Mutating a minibinder against an Ascaridoidea C-type lectin domain-containing protein

Target sequence: MLRSIVVILVCAAFANAQRCPSGWFTSPISKNLCYNFTISRANFFLASDTCQQMNPRSSLATITNVFENAALRAFALNFDEKPLAWIGLNDVAENGEWIWLNGNQSVFKKWAPGYPKSEPNALCVAMNSITGLWVNKDCATRLPFFCSSDQFIYQDNFTTTTALRAKRVS

Starting binder, 85 residues: QRLSREEFRMRLFLETIAFALEGAREDGEDVDDLFDMLYENDDNQILLEEFLELFERNDDYDPDERDQMRKVAAAYEEYKRRRGQ

Computed backbone of the complex, before any changes:
Amino acid sequence: MLRSIVVILVCAAFANAQRCPSGWFTSPISKNLCYNFTISRANFFLASDTCQQMNPRSSLATITNVFENAALRAFALNFDEKPLAWIGLNDVAENGEWIWLNGNQSVFKKWAPGYPKSEPNALCVAMNSITGLWVNKDCATRLPFFCSSDQFIYQDNFTTTTALRAKRVS
Amino acid sequence: QRLSREEFRMRLFLETIAFALEGAREDGEDVDDLFDMLYENDDNQILLEEFLELFERNDDYDPDERDQMRKVAAAYEEYKRRRGQ
């Protein structure tokens, strides 16, 4: 009884913070981010296009801090197929600078030891979901992929706020 | 079997914090900064406390999960102590 009441209030808090589209999940830490994990394999460019087809405001996932990296890692570990998945980091311009597809200026990096490697055409970045660490790969490689979207806007009225306020005060 | 939607969200939240702690320590980052970042959203403090309590009462977790969550709880208690809470 008590456990069920607390879980219900907590789930309402998650739903109230931000609603992600069907098939997407809210970051457990950052309420303004929605993620999707697509197990179907695609090269980097098709994966990017697929993110935008699912949601025009999304891209291959941008990761700006240790919590964002940890959330994607934790979610992906629930799937049987798990070594690598595309994220939005790339050096497709071949200028030695790794950039995010959505233009984010974060310098956060989680490279695996010895990465990035100097290999022909290894201009796109994937996360190893077992370790949470990043490797560069040939952009033509077919992998599962993460999408992320800024805020969904949304907003219709979701009226559980009163329950959350009562819980927070006590 | 299948976890309820609520249990899945709880496990995802706690695992995310555990992996973030692991990653921060691997990078030599200050764990207090990690919790300060987590608490930029007040709801996360409430969620962490309630989810740790629910985890302790649930016996479906294997020993590695229990050990991982105890490390989260220990880091959180130390953070509160350093912040005078």

The site on the target combines a helical stretch from Val66 to Asn78, the loop around Pro28 and Ile29, and nearby Tyr35. It is largely nonpolar, with positive charges at Lys31, Arg73 and Lys110. The binder lays its first helix across this surface, and its second and third helices add further contacts. Every structure and binding effect described here is predicted by computation, not measured. Each mutant is built on and compared with the incumbent, the best design so far, and mutations always refer to the binder.

Mutant 1. Phe19→Met and Asp27→Tyr. Phe19 rests on target Ala70, Arg73, Ala74 and Leu77, while Asp27 forms a salt bridge with target Lys110. The pair is predicted to be damaging. Met19 keeps only Arg73 and Ala74, and Tyr27 merely grazes the lysine. Either the reduced nonpolar coverage or the lost charge pair could be responsible.

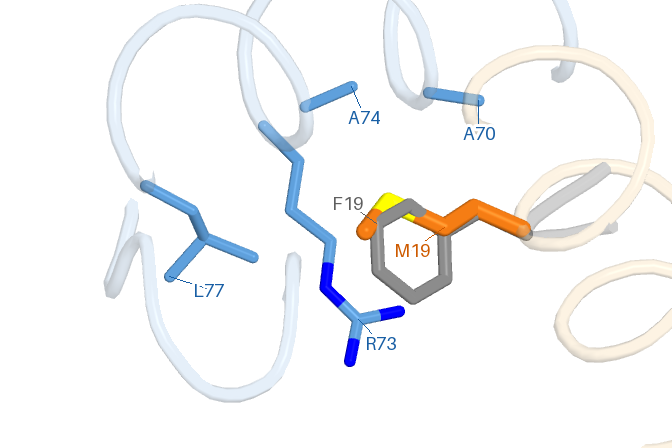
Phe19→Met beside target Ala70, Arg73, Ala74 and Leu77, with the old side chain gray, the new one orange and the target's residues blue. The close-ups each come from a single predicted structure, whose polar contacts are dashed; some don't hold up in repeat predictions, and the text doesn't count them.

Mutant 2. Leu12→Trp. The leucine touches target Pro28, Ala74 and Phe75. The mutation is predicted to stabilize the complex, and this mutant becomes the incumbent. Trp12 keeps those neighbors, reaches target Phe25, Thr26, Tyr35 and Ala71, and hydrogen-bonds to the Ala71 backbone. The broad indole probably fills space that leucine leaves empty, while its NH finds a polar partner.

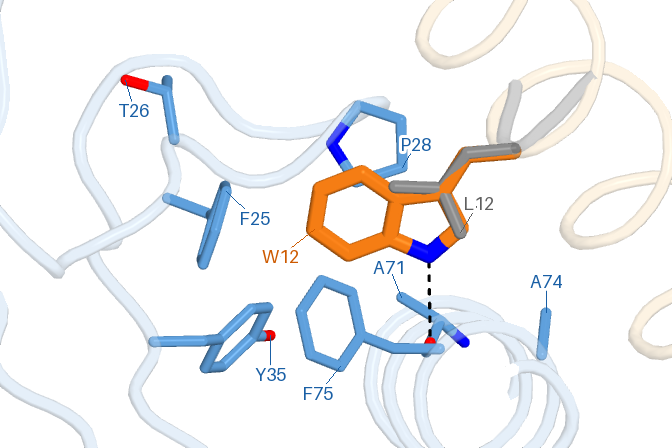
Leu12→Trp among target Phe25, Thr26, Pro28, Tyr35, Ala71, Ala74 and Phe75.

Mutant 3. Phe8→Leu and Leu38→Val. Phe8 lies against target Phe75, and Leu38 spans target Ile29 and Phe67. The modelled interaction gets weaker. Leu8 has no lasting contact, Val38 reaches only Phe67, and binder Trp12 loses target Tyr35, although binder Asp27 adds packing against target Lys110. Both smaller side chains seem to fall short of the surface, and their effects cannot be separated.

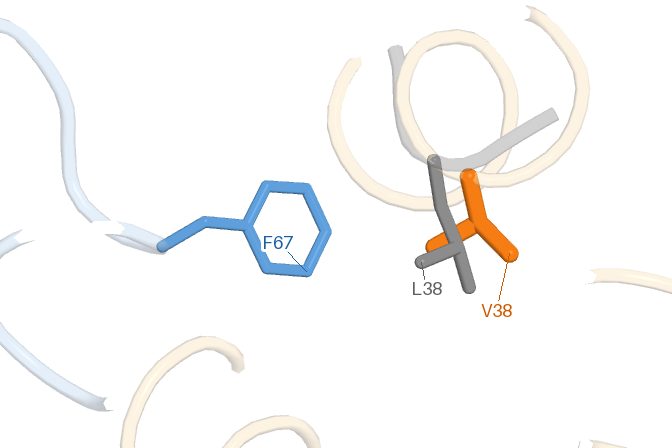
Leu38→Val near target Phe67, with the old binder laid onto the new pose.

Mutant 4. Ser4→Thr and Glu15→Leu. Ser4 makes no steady contact with the target, and Glu15 only brushes target Ala74. The pair is predicted to be advantageous, and both mutations join Trp12 in the incumbent. Thr4 stays clear of the target, while Leu15 lightly touches Ala74 and Leu77. Leucine may suit this nonpolar edge better than a carboxylate, but such faint contacts explain little, and neither mutation is tested alone.

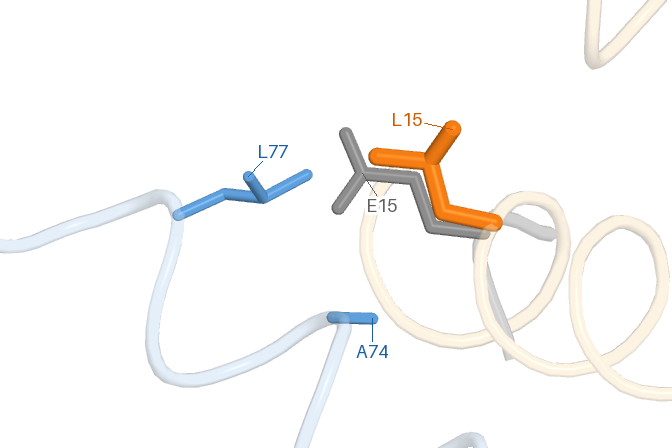
Glu15→Leu near target Ala74 and Leu77, with the old binder laid onto the new pose.

Mutant 5. Glu53→Ala and Gln85→Met. Neither Glu53, in the third helix, nor the C-terminal Gln85 engages the target consistently. The mutant ranks about level with the incumbent, which stays. The replacements make no lasting contacts either, which probably explains the indifference.

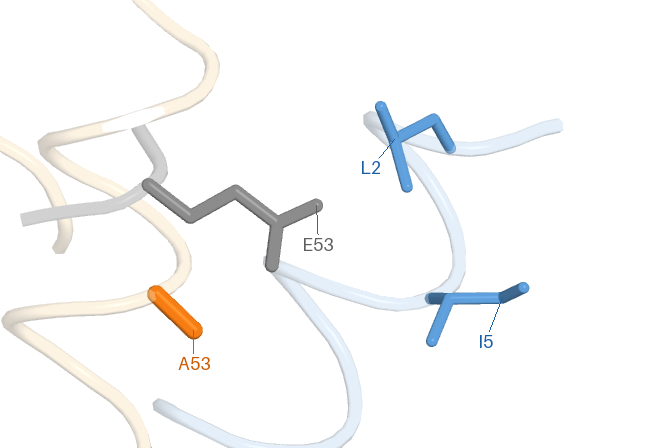
Glu53→Ala, shown with target Leu2 and Ile5.

Mutant 6. Phe8→Tyr and Leu34→Ser. In the incumbent, Phe8 touches target Phe25 and Phe75, and Leu34 touches target Phe67. The pair is predicted to be tolerated, without a gain, and is not kept. Tyr8 instead lies against target Asn78 and hydrogen-bonds to it. Ser34 still meets Phe67, and binder Met37 picks up target Asn65. The new interactions may offset the lost aromatic packing.

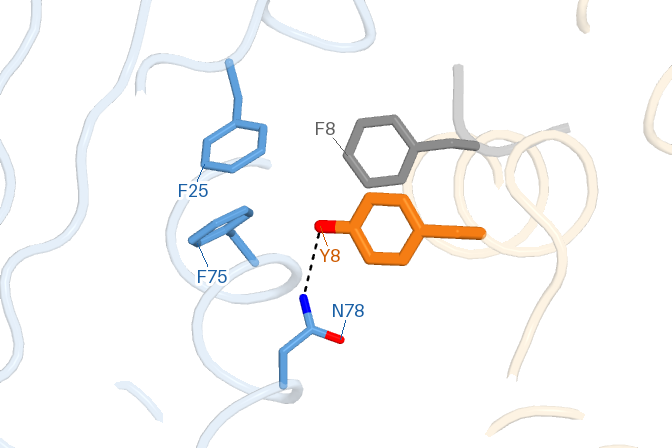
Phe8→Tyr with target Phe25, Phe75 and Asn78.

Mutant 7. Phe13→Trp and Asn44→Lys. Phe13 sits on target Pro28 and Ile29, and Asn44 hydrogen-bonds to the Ile29 backbone. The pair is predicted to destabilize the complex severely. The binder shifts, with Trp13 meeting target Phe14 and Pro28, and Lys44 bonding to the Pro28 backbone. Binder Glu6 gains target Cys11, but binder Ala20 loses Val66, and Leu38 loses both Ile29 and Phe67. The indole may be too bulky here, or the lysine unwelcome near target Lys31.

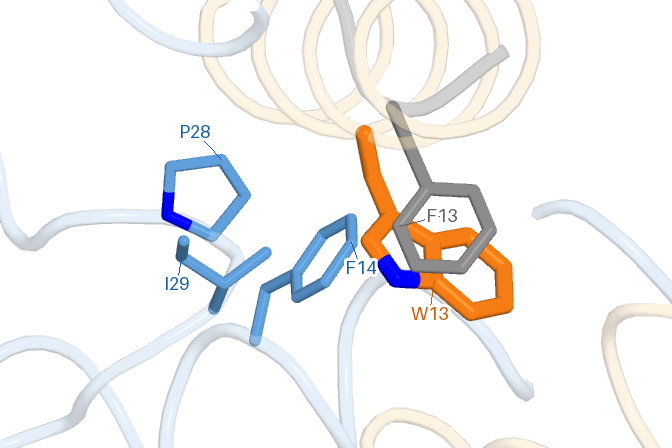
Phe13→Trp with target Phe14, Pro28 and Ile29.

Mutant 8. Glu6→Asp and Ile17→Met. Glu6 has no regular partner on the target, and Ile17 just skims target Ile29 and Phe67. This mutant ranks lower. Asp6 remains out of contact and Met17 settles against Phe67, so the contacts do not account for the loss. Aspartate's poorer helix propensity is one possible cause.

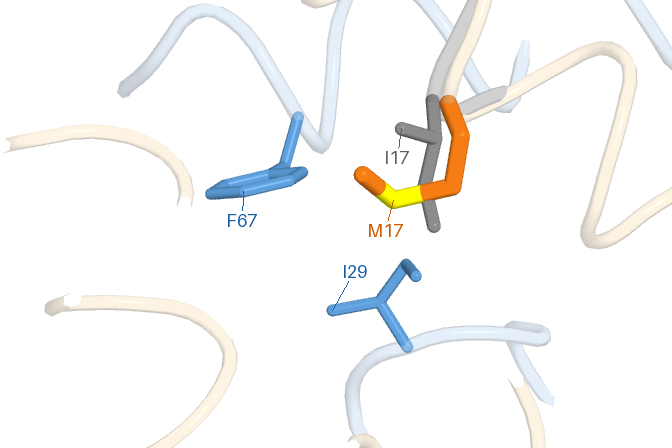
Ile17→Met beside target Ile29 and Phe67.

Mutant 9. Arg83→Lys. This arginine, in the fourth helix, lies away from the target. The mutation is predicted to be harmless but brings no benefit, and the incumbent stands. Lys83 also makes no contact and preserves the charge, so presumably little changes at the interface.

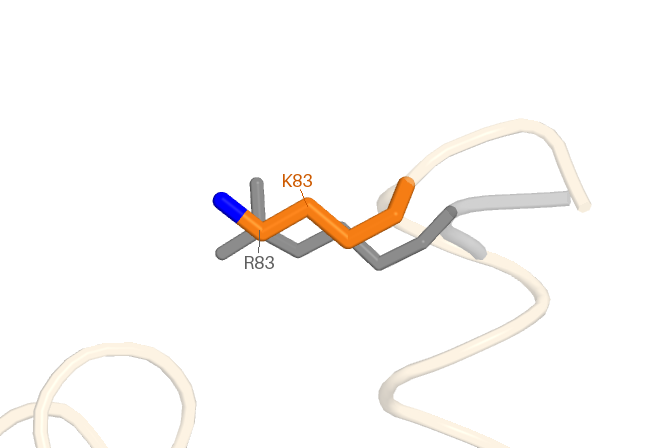
Arg83→Lys, with no target residue close enough to draw.

Mutant 10. Asn44→Leu. The asparagine hydrogen-bonds to the backbone of target Ile29. The modelled interaction is essentially unchanged, and the mutation is not carried forward. Leu44 packs against Ile29 instead. Binder Ile17 gains target Phe67, while binder Ala20 loses Val66 and Leu38 loses Ile29. The hydrogen bond appears replaceable by nonpolar contact.

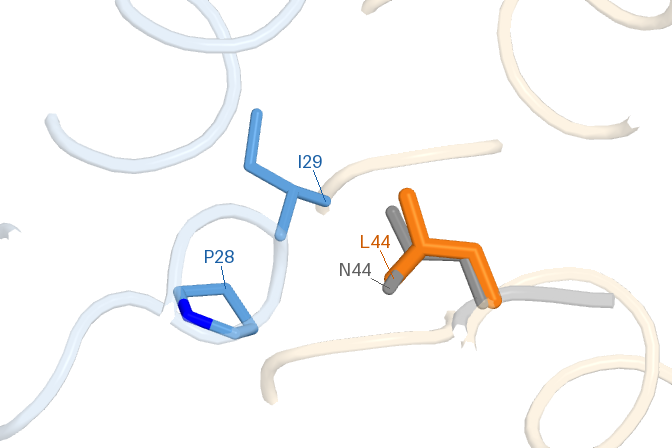
Asn44→Leu beside target Pro28 and Ile29.

Mutant 11. Leu15→Met and Ala20→Phe. Leu15 grazes target Ala74 and Leu77, and Ala20 nestles against target Val66 and Phe67. The pair is predicted to be very harmful. Met15 rests on Leu77 and Phe20 keeps the alanine's neighbors, but the binder moves and its Leu38 loses target Ile29 and Phe67. A ring wedged where a methyl group fitted is the likelier cause, though it is not isolated.

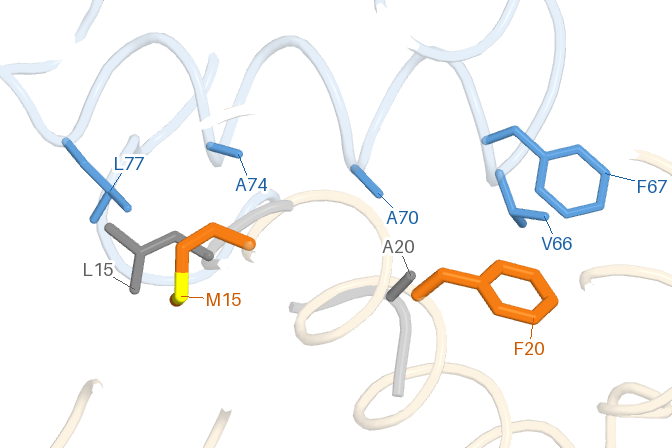
Ala20→Phe and Leu15→Met with target Val66, Phe67, Ala70, Ala74 and Leu77.

Mutant 12. Thr16→Val and Leu34→Ile. Thr16 sits amid target Pro28, Ile29, Ala70 and Ala71, and Leu34 leans on target Phe67. The mutant ranks lower than the incumbent. Val16 exchanges Pro28 for Phe67, while Ile34 keeps the leucine's contact. These modest differences give no clear explanation. Since serine at 34 is tolerated in mutant 6, the cost may lie in losing the threonine, or in how β-branched isoleucine fits the second helix.

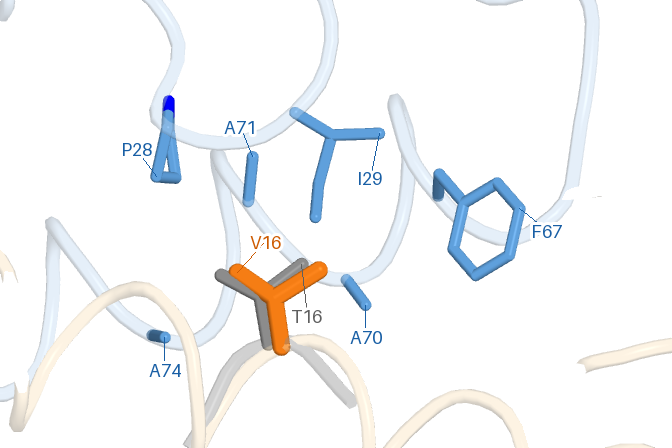
Thr16→Val among target Pro28, Ile29, Phe67, Ala70, Ala71 and Ala74.

Mutant 13. Glu26→Leu. The glutamate makes only glancing contact with target Lys110. The mutation is predicted to be severely damaging. No reliable bound arrangement emerges, so there are no new contacts to interpret. Losing negative charge near the lysine may matter, but the faint original contact does not explain so large an effect.

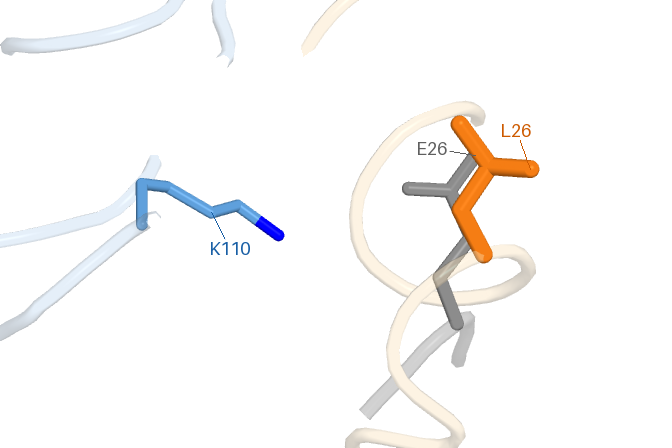
Glu26→Leu near target Lys110.

Mutant 14. Glu22→Arg and Glu53→Arg. Glu22 forms a salt bridge with target Arg73, whereas Glu53 has no steady partner on the target. The modelled interaction weakens. Arg22 puts a positive charge close to Arg73, Arg53 remains out of contact, and binder Met37 gains target Asn65. Turning attraction into repulsion at position 22 is the most plausible cause.

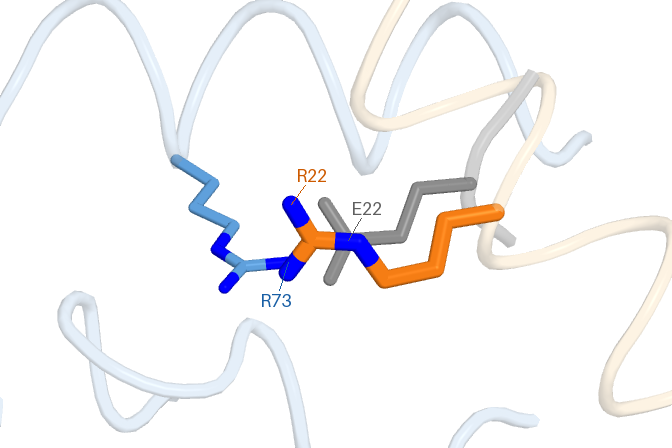
Glu22→Arg beside target Arg73.

Mutant 15. Glu22→Ser and Leu38→Lys. Glu22 pairs with target Arg73, and Leu38 covers target Ile29 and Phe67. This mutant ranks far lower. Ser22 scarcely reaches the arginine, Lys38 makes no lasting contact, and the binder shifts. Binder Phe13, Ala20 and Met37 lose target Ile29, Val66 and Phe67 respectively, while Trp12 gains target Ser27 and Glu40 gains target Lys31. Removing a salt bridge and placing a charge by a nonpolar patch probably both contribute.

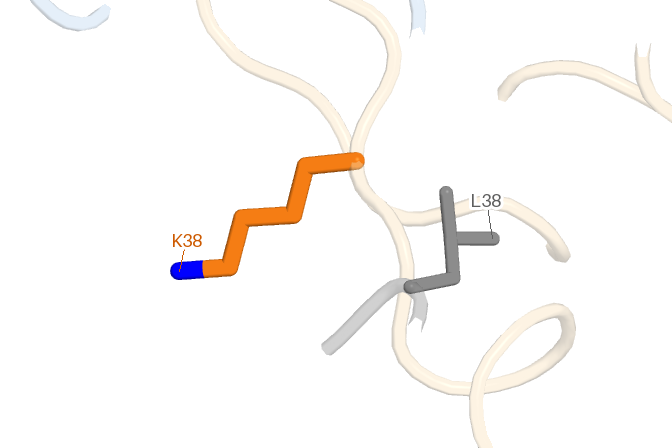
Leu38→Lys, with the old binder laid onto the new pose and no target residue close enough to draw.

The best design is mutant 4, which carries Ser4→Thr, Leu12→Trp and Glu15→Leu. It ranks far higher than the starting binder, and its interface is predicted with confidence.

Final binder: QRLTREEFRMRWFLLTIAFALEGAREDGEDVDDLFDMLYENDDNQILLEEFLELFERNDDYDPDERDQMRKVAAAYEEYKRRRGQ

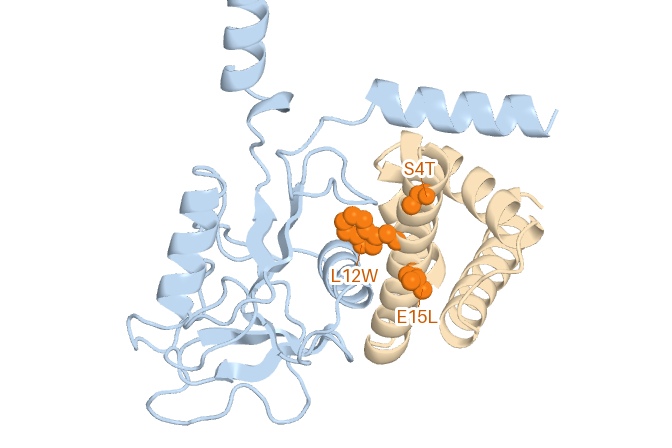
The whole final complex, with the target pale blue, the binder pale orange and side chains that differ from the start as orange spheres.

The predictions favor a nonpolar face on the binder's first helix, matched in size to the target. Tryptophan at 12 is the clearest gain, packing between the target's Phe25–Pro28 segment and Phe75 and bonding to the Ala71 backbone. Around it, the favored design has an aromatic ring at 8, phenylalanine at 13 and 19, threonine at 16, a small residue at 20 and leucine at the edge position 15. From the second helix, Leu38 covers target Ile29 and Phe67, with Met37 and the more permissive position 34 alongside. Most of these preferences come from paired mutations and remain tentative.

At the rim, the models favor acidic binder residues: Glu22 facing target Arg73, Glu26 and Asp27 near Lys110, and Asp43 facing Lys31, the last untested. Position 44 accepts asparagine or leucine. The predictions argue against extra bulk at 13 or 20, a shorter or charged side chain at 38, and loss or reversal of the negative charge at 22, 26 or 27.